The target is a DUF4440 domain-containing protein from Betaproteobacteria.

Target sequence: MKRLALCLLMLVALPVQADDVDAFLGRFRSALMARDAAAIADLTQLPFLYEGRRLDRATFIRAVPVLFDARLSRCLAQARPLTEGQDRLLHCAPYTFYLRTGADRRWRLAEFNADGEDLP

Starting minibinder sequence: GLSEEDEKAFDEFEKKLSKILEEGKKTGDHDKAVEDFLELLKKAHALHDSQKGPKSLKAAKMRLKQIKKQMLRYIIRHMSPGAQ

A model of the two together, with the target as the first chain:
Amino acid sequence: MKRLALCLLMLVALPVQADDVDAFLGRFRSALMARDAAAIADLTQLPFLYEGRRLDRATFIRAVPVLFDARLSRCLAQARPLTEGQDRLLHCAPYTFYLRTGADRRWRLAEFNADGEDLP
Amino acid sequence: GLSEEDEKAFDEFEKKLSKILEEGKKTGDHDKAVEDFLELLKKAHALHDSQKGPKSLKAAKMRLKQIKKQMLRYIIRHMSPGAQ
């Protein structure tokens, strides 16, 4: 009987899923589908930077229906993350969402922009 | 850019948004303002999605950004805890 399997589980105890963008996306998408603004805020870098404004938690929660309307939520449920440096990007036209790890090494929604803002 | 017809359609969305926000300020029913905005936003997204070229798509994106920015400003000013 091999008792080494318990020790092997202890060695893999580091939360790979906490650093894993796919695990983050699972939680983020579940929160979007449930329309759970508090859960979305927990997965968001706060204060949230949007269009030159800093949204604290309470303001972000009130803004969730506007920021993540039904059309956008459906796209985010299926969008494949793309790598750009340290960021992961979700393209849901006309918006791009930026996922980033913070000092705690957890993935969070860091910002989003409307694509094409830099056109003259 | 956008066609003249589509520019007019976005102008009408902005006029409707102004009415929605003024009614929300007057009545204090900010949740209704959000609901009405979301219906307007569906139409604005449909107009964006109907654009056929990269220049018209970028123009529609800018119009959508401005529409959402106006609604976000309203939320910050009138719907935040401690806001007045």

Every structure and outcome described here is a computational prediction, not a measurement.

## Trial 1: Position 38

In the binder's second helix, Leu38 rests against target Pro65. What comes of changing leucine 38 to methionine?

The substitution is predicted to be neutral, and the starting design remains the incumbent. Met38 keeps target Pro65 and also reaches Val66, while nearby contacts come and go. One nonpolar side chain seems to serve as well as the other.

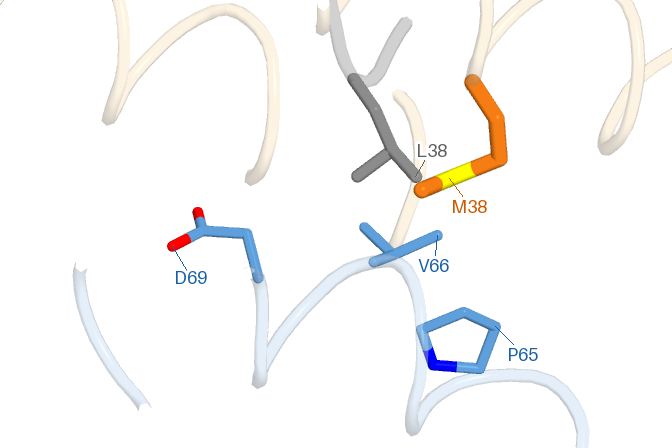
Leucine 38 (gray) to methionine (orange), with target Pro65, Val66 and Asp69 in blue. The close-ups each come from a single predicted structure, whose polar contacts are dashed; a bond that most other predictions lack is treated as absent in the text.

## Trial 2: Positions 45, 75 and 80

Binder His45 touches target Arg71 and hydrogen-bonds to Tyr95, binder Ile75 lies against target Arg62 and Val66, and binder Ser80 hydrogen-bonds to target Thr59. How does the design fare with histidine 45 to arginine, isoleucine 75 to alanine and serine 80 to aspartate?

It ranks far worse, and the incumbent stays. The model cannot place this binder reliably, so there are no new contacts to interpret. Arginine may repel target Arg71 and alanine may leave a gap, but their effects cannot be separated.

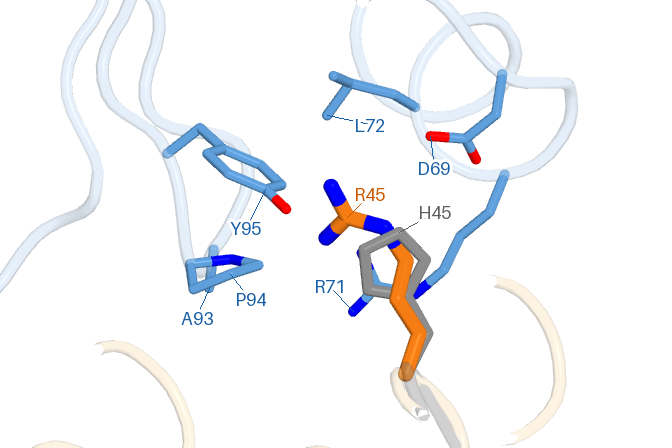
Histidine 45 to arginine, with the variant laid onto the earlier pose near target Asp69, Arg71 and Tyr95.

## Trial 3: Positions 68, 75 and 81

Binder Lys68 forms a salt bridge with target Asp69, hydrogen-bonds to the Val66 backbone and touches Tyr95. Binder Ile75 meets target Arg62 and Val66, and the binder's loop residue Pro81 meets target Ala58. What follows from lysine 68 to tyrosine, isoleucine 75 to tryptophan and proline 81 to tyrosine?

The set is predicted to be harmless but is not kept. Tyr68 hydrogen-bonds to target Asp69 and touches Leu72, Pro94 and Tyr95. Trp75 adds target Ala63 and a hydrogen bond to the Arg62 backbone, while Tyr81 finds no lasting partner. The added packing may offset the lost salt bridge.

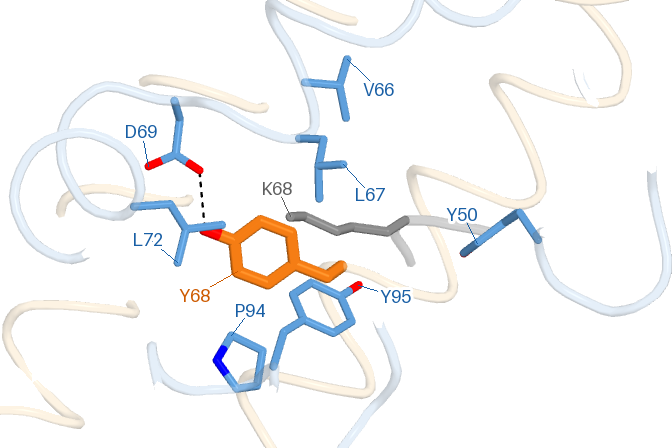
Lysine 68 to tyrosine, among target Asp69, Leu72, Pro94 and Tyr95.

## Trial 4: Positions 68 and 81

Binder Lys68 is again paired with target Asp69, and binder Pro81 with target Ala58. What about lysine 68 to tryptophan with proline 81 to tyrosine?

The calculation has no real preference, so the incumbent stands. Trp68 settles against target Tyr50, Val66, Leu67 and Tyr95, hydrogen-bonding to the last, and Tyr81 only grazes target Ala58. These largely nonpolar surroundings may explain why a ring can stand in for lysine.

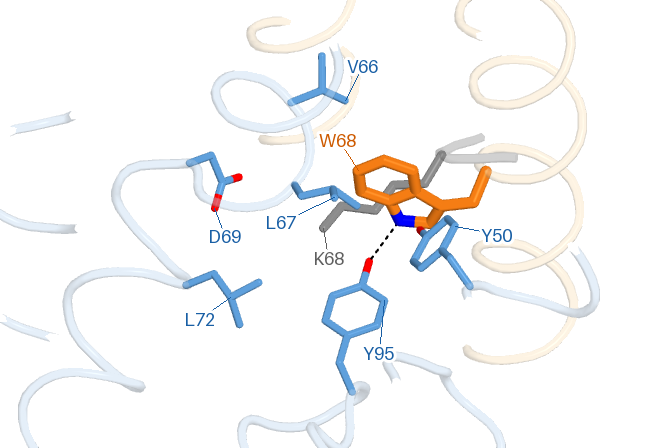
Lysine 68 to tryptophan, with target Tyr50, Val66, Leu67 and Tyr95.

## Trial 5: Positions 65, 72 and 75

Along the binder's third helix, Lys65 forms salt bridges with target Glu51 and Glu117, Leu72 covers target Tyr50 and Leu55, and Ile75 meets target Arg62 and Val66. What is the effect of lysine 65 to threonine, leucine 72 to lysine and isoleucine 75 to valine?

By the model, this variant is far less likely to bind, and it is dropped. No dependable arrangement of the complex emerges. Burying a charge at position 72 is a plausible cause, though shortening the other two side chains could contribute.

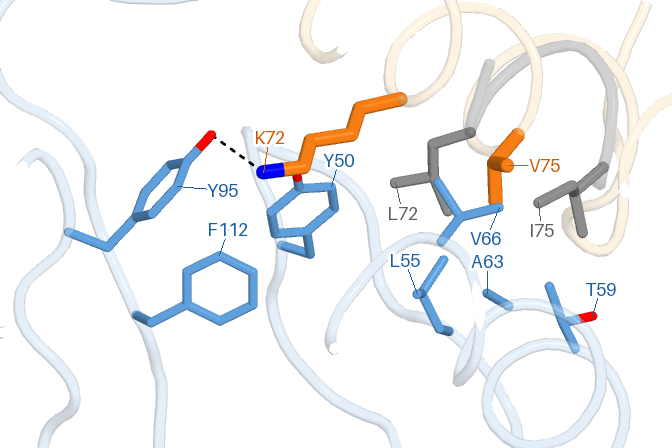
Leucine 72 to lysine and isoleucine 75 to valine, near target Tyr50, Leu55 and Val66.

## Trial 6: Position 62

Met62, in the binder's third helix, has no consistent contact with the target. Does methionine 62 to tyrosine matter?

It ranks about level with the incumbent, which is retained. Tyr62 also lacks a steady partner, which probably explains the indifference despite some rearranged contacts elsewhere.

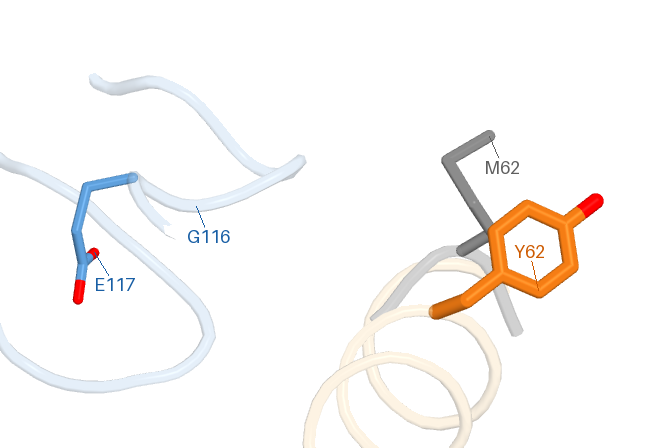
Methionine 62 to tyrosine, with target Gly116 and Glu117.

## Trial 7: Positions 37, 64 and 68

Binder Phe37 leans on target Val66, binder Leu64 touches target Pro94, and binder Lys68 pairs with target Asp69. How do phenylalanine 37 to isoleucine, leucine 64 to isoleucine and lysine 68 to arginine fare?

Together they are predicted to be deleterious and are discarded. Arg68 preserves the salt bridge and adds hydrogen bonds, but Ile37 scarcely reaches target Val66 and Ile64 loses target Pro94. Lost packing is a likely reason, since staying hydrophobic does not preserve shape or reach.

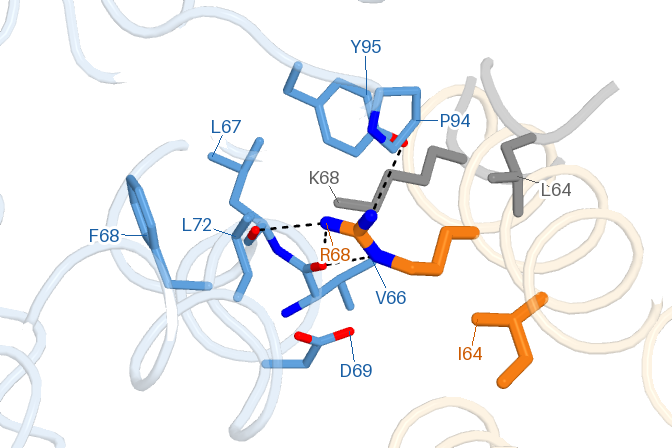
Lysine 68 to arginine and leucine 64 to isoleucine, beside target Val66, Asp69, Pro94 and Tyr95.

## Trial 8: Positions 61, 71 and 73

In the binder's third helix, Lys61 touches target Pro94 and Asp115, Met71 touches target Val66, and Arg73 sits near the like charge of target Arg53. What results from lysine 61 to glutamate, methionine 71 to phenylalanine and arginine 73 to glutamate?

The predicted effect is neutral, and nothing is carried forward. Glu61 keeps target Pro94, Phe71 keeps target Val66, and Glu73 forms a salt bridge with target Arg53. That pairing looks attractive, but a neutral total can conceal opposing effects.

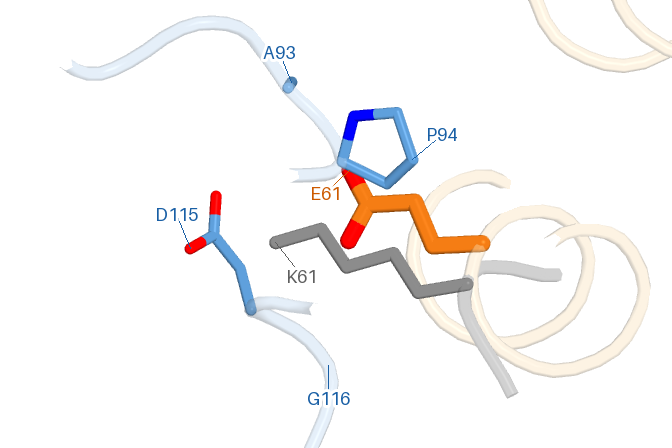
Lysine 61 to glutamate, with target Ala93, Pro94 and Asp115.

## Trial 9: Position 61

Binder Lys61 still lies against target Pro94 and Asp115. What does lysine 61 to glutamate do alone?

The variant ranks far better and becomes the incumbent. The binder shifts, bringing Glu61 against target Ala93. Binder Lys65 gives up its salt bridge with target Glu51 and moves onto Pro94 and Tyr95. The benefit may come from this reseating, as Glu61 makes no salt bridge here. One or both of the other substitutions in trial 8 apparently cancel the gain.

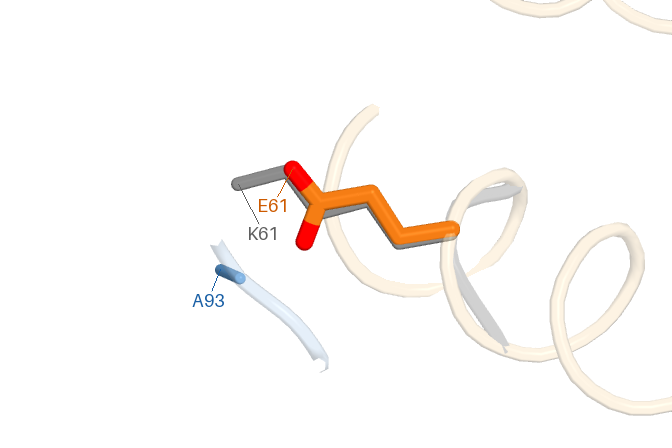
Lysine 61 to glutamate beside target Ala93, with the old binder laid onto the new pose.

## Trial 10: Positions 61 and 80

Binder Glu61 now touches target Ala93, and binder Ser80 hydrogen-bonds to target Thr59. What happens with glutamate 61 to tryptophan and serine 80 to tyrosine?

The calculation strongly disfavors the pair, so the incumbent holds. Trp61 spreads over target Ala93, Pro94 and Tyr95, while binder Lys65 loses target Tyr95 and a hydrogen bond to the Asp115 backbone. Tyr80 touches target Ala58 and Thr59 without serine's hydrogen bond, and binder Arg77 ends up near target Arg53. Either bulky ring may displace better interactions.

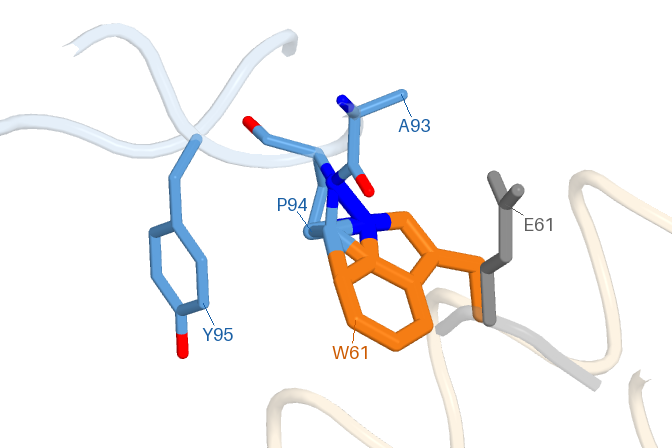
Glutamate 61 to tryptophan, with target Ala93, Pro94 and Tyr95.

## Trial 11: Positions 37 and 65

Binder Phe37 contacts target Val66. Binder Lys65 lies across target Pro94, Tyr95 and Ala114 and hydrogen-bonds to the Asp115 backbone. Where do phenylalanine 37 to tyrosine and lysine 65 to methionine leave the design?

The pair is predicted to be beneficial, giving a new incumbent. Tyr37 stays on target Val66, and Met65 covers the same three residues as lysine, without the hydrogen bond. Methionine plausibly suits this nonpolar patch because it buries no charge, although tyrosine may share the credit.

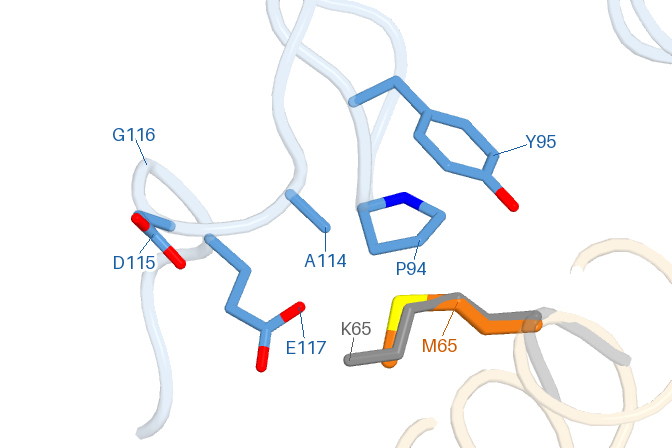
Lysine 65 to methionine, with target Pro94, Tyr95, Ala114 and Asp115.

## Trial 12: Positions 34, 45 and 48

On the binder's second helix, Val34 just brushes target Pro65 and Val66, while His45 touches target Arg71 and binder His48 hardly reaches it. What comes of valine 34 to methionine, histidine 45 to valine and histidine 48 to valine?

This design is more likely to bind, by the model, and all three substitutions enter the incumbent. Met34 rests on target Val66, both valines meet target Arg71, and Val45 also touches target Asp69. Elsewhere, binder Tyr37 hydrogen-bonds to the target's Val66 backbone, binder Asp49 gains a salt bridge with target Arg74, and binder Glu61 reaches target Arg71. The helix seems to fit more closely, though no single substitution can be credited.

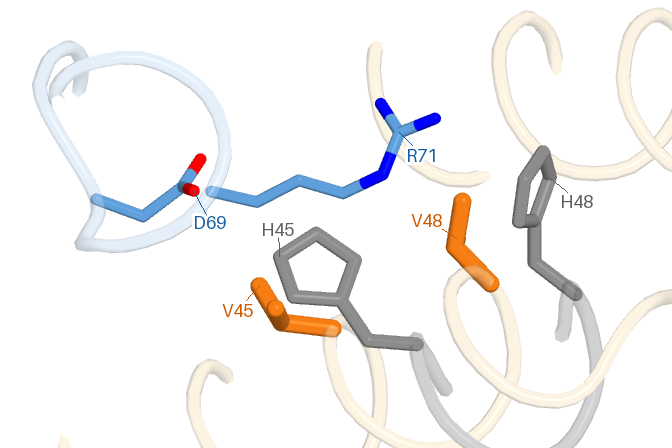
Histidine 45 to valine and histidine 48 to valine, with target Asp69 and Arg71.

## Trial 13: Positions 49, 68 and 73

Salt bridges join binder Asp49 to target Arg71 and Arg74, binder Lys68 to target Asp69, and binder Arg73 to target Glu51. How does the model treat aspartate 49 to proline, lysine 68 to glutamate and arginine 73 to tyrosine?

They are predicted to be very harmful and are not kept. Pro49 loses hold of the target, Glu68 faces the like charge of target Asp69, and Tyr73 hydrogen-bonds to target Glu51 and touches Arg53. Lost charge pairing probably matters, and proline may also distort the second helix.

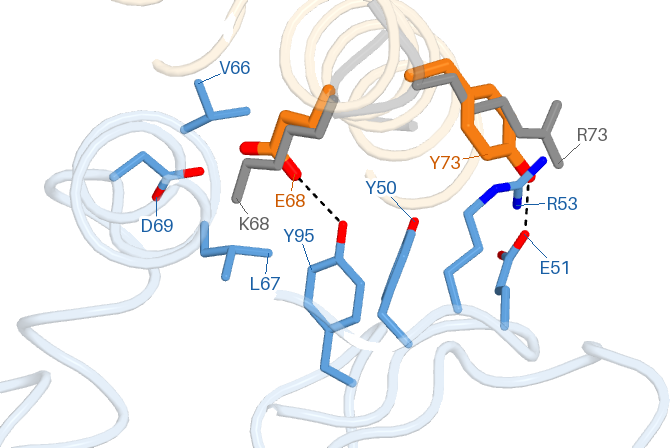
Lysine 68 to glutamate and arginine 73 to tyrosine, with target Glu51, Arg53, Asp69 and Tyr95.

## Trial 14: Positions 37, 54 and 61

Binder Tyr37 engages target Val66, binder Pro54 has no regular partner, and binder Glu61 touches target Ala93 and pairs with Arg71. What follows from tyrosine 37 to methionine, proline 54 to lysine and glutamate 61 to glutamine?

The ranking hardly moves, and the incumbent remains. Neither Met37 nor Lys54 holds a target contact, and Gln61 keeps only target Ala93. Binder Met34 leaves target Val66, but binder Leu41 and Lys68 move onto it, perhaps compensating.

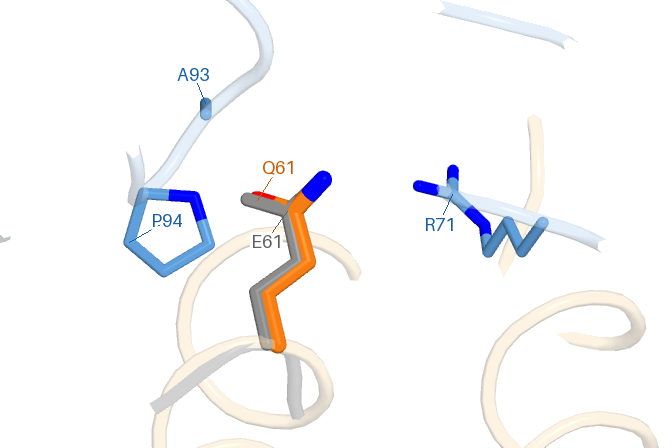
Glutamate 61 to glutamine, near target Arg71, Ala93 and Pro94.

## Trial 15: Positions 35 and 47

Neither Glu35 nor Leu47, in the binder's second helix, consistently touches the target. What do glutamate 35 to lysine and leucine 47 to lysine do?

They are predicted to be harmless, leaving the incumbent in place. The contacts are unchanged, presumably because the added positive charge lies away from the interface.

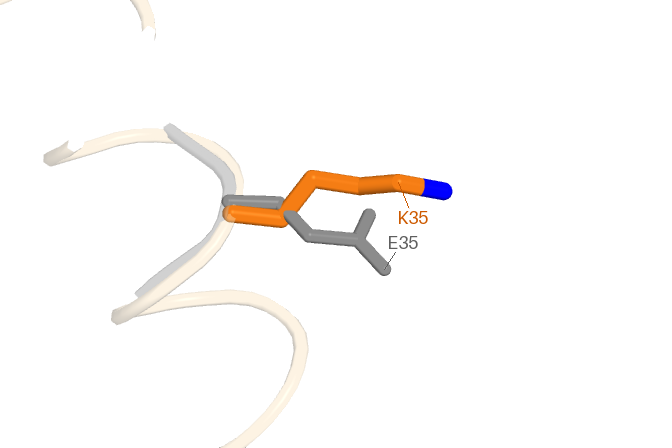
Glutamate 35 to lysine, with no target residue close enough to draw.

## Trial 16: Positions 38 and 66

Binder Leu38 sits against target Pro65, while binder Gln66 has no stable target contact. How do leucine 38 to methionine and glutamine 66 to arginine fare?

The calculation neither favors nor disfavors them, and they are set aside. Met38 takes over the contact with target Pro65 and Arg66 stays unengaged. As in trial 1, either nonpolar residue appears adequate at position 38.

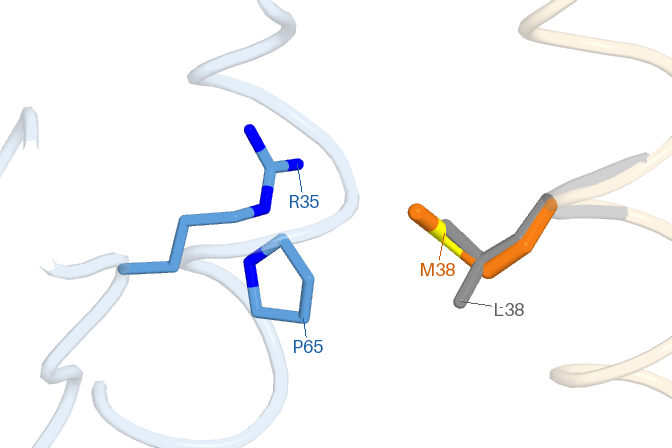
Leucine 38 to methionine, with target Arg35 and Pro65.

## Trial 17: Position 61

Binder Glu61 touches target Ala93 and forms a salt bridge with Arg71. What does glutamate 61 to glutamine do by itself?

It is predicted to be neutral, so glutamate stays. Gln61 loses the salt bridge but keeps target Ala93 and hydrogen-bonds to its backbone. A negative charge therefore seems unnecessary, and the gain in trial 9 may owe more to removing lysine.

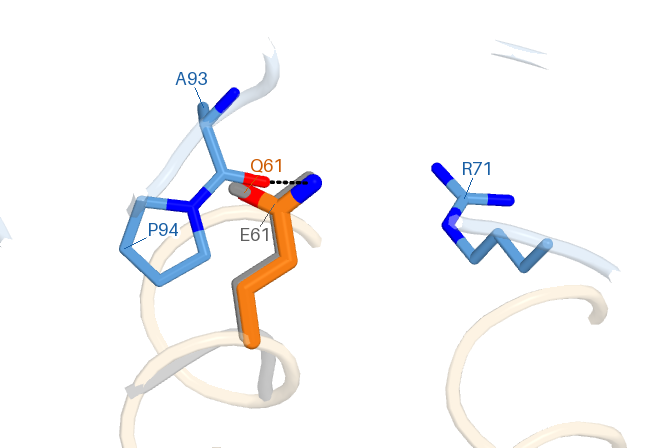
Glutamate 61 to glutamine, with target Arg71, Ala93 and Pro94.

## The best design

The incumbent from trial 12 is the best overall and ranks far better than the start. It carries valine 34 to methionine, phenylalanine 37 to tyrosine, histidine 45 to valine, histidine 48 to valine, lysine 61 to glutamate and lysine 65 to methionine.

Final sequence: GLSEEDEKAFDEFEKKLSKILEEGKKTGDHDKAMEDYLELLKKAVALVDSQKGPKSLKAAEMRLMQIKKQMLRYIIRHMSPGAQ

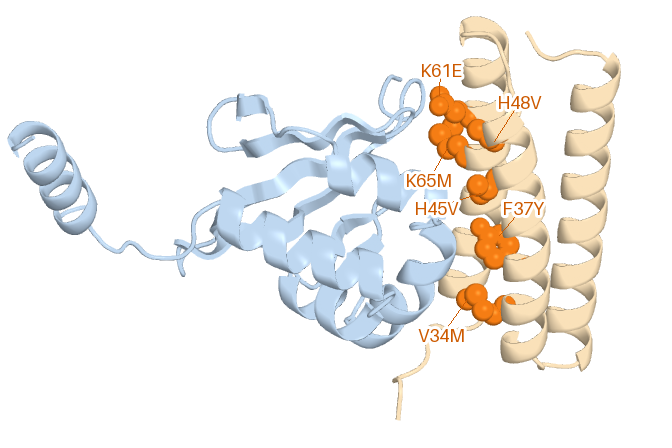
The final complex, with the target pale blue, the binder pale orange and the side chains that differ from the start as orange spheres.

## What this target wants

The predictions favor a nonpolar face spanning two helices. Binder Met34, Tyr37, Leu38, Met71, Leu72, Ile75 and Ile76 cover the target surface around Pro65, Val66, Tyr50 and Leu55. Binder Met65 suits the patch of target Pro94, Tyr95 and Ala114, and compact valines at binder positions 45 and 48 fit beside target Arg71.

Around this core, the predictions favor matched charges: binder Asp49 with target Arg71 and Arg74, binder Arg73 with target Glu51, and binder Lys68 with target Asp69. Aromatic rings at position 68 are also tolerated in the starting design. The clearest single preference is for glutamate over lysine at binder position 61, where glutamine serves about as well in the best design.

The warnings come from combined substitutions, so they are less certain. In the binder, the predictions argue against a charge at 72, an acid at 68, arginine at 45, proline at 49, a smaller side chain at 75, isoleucines at 37 and 64 together, and bulky rings at 61 and 80 together.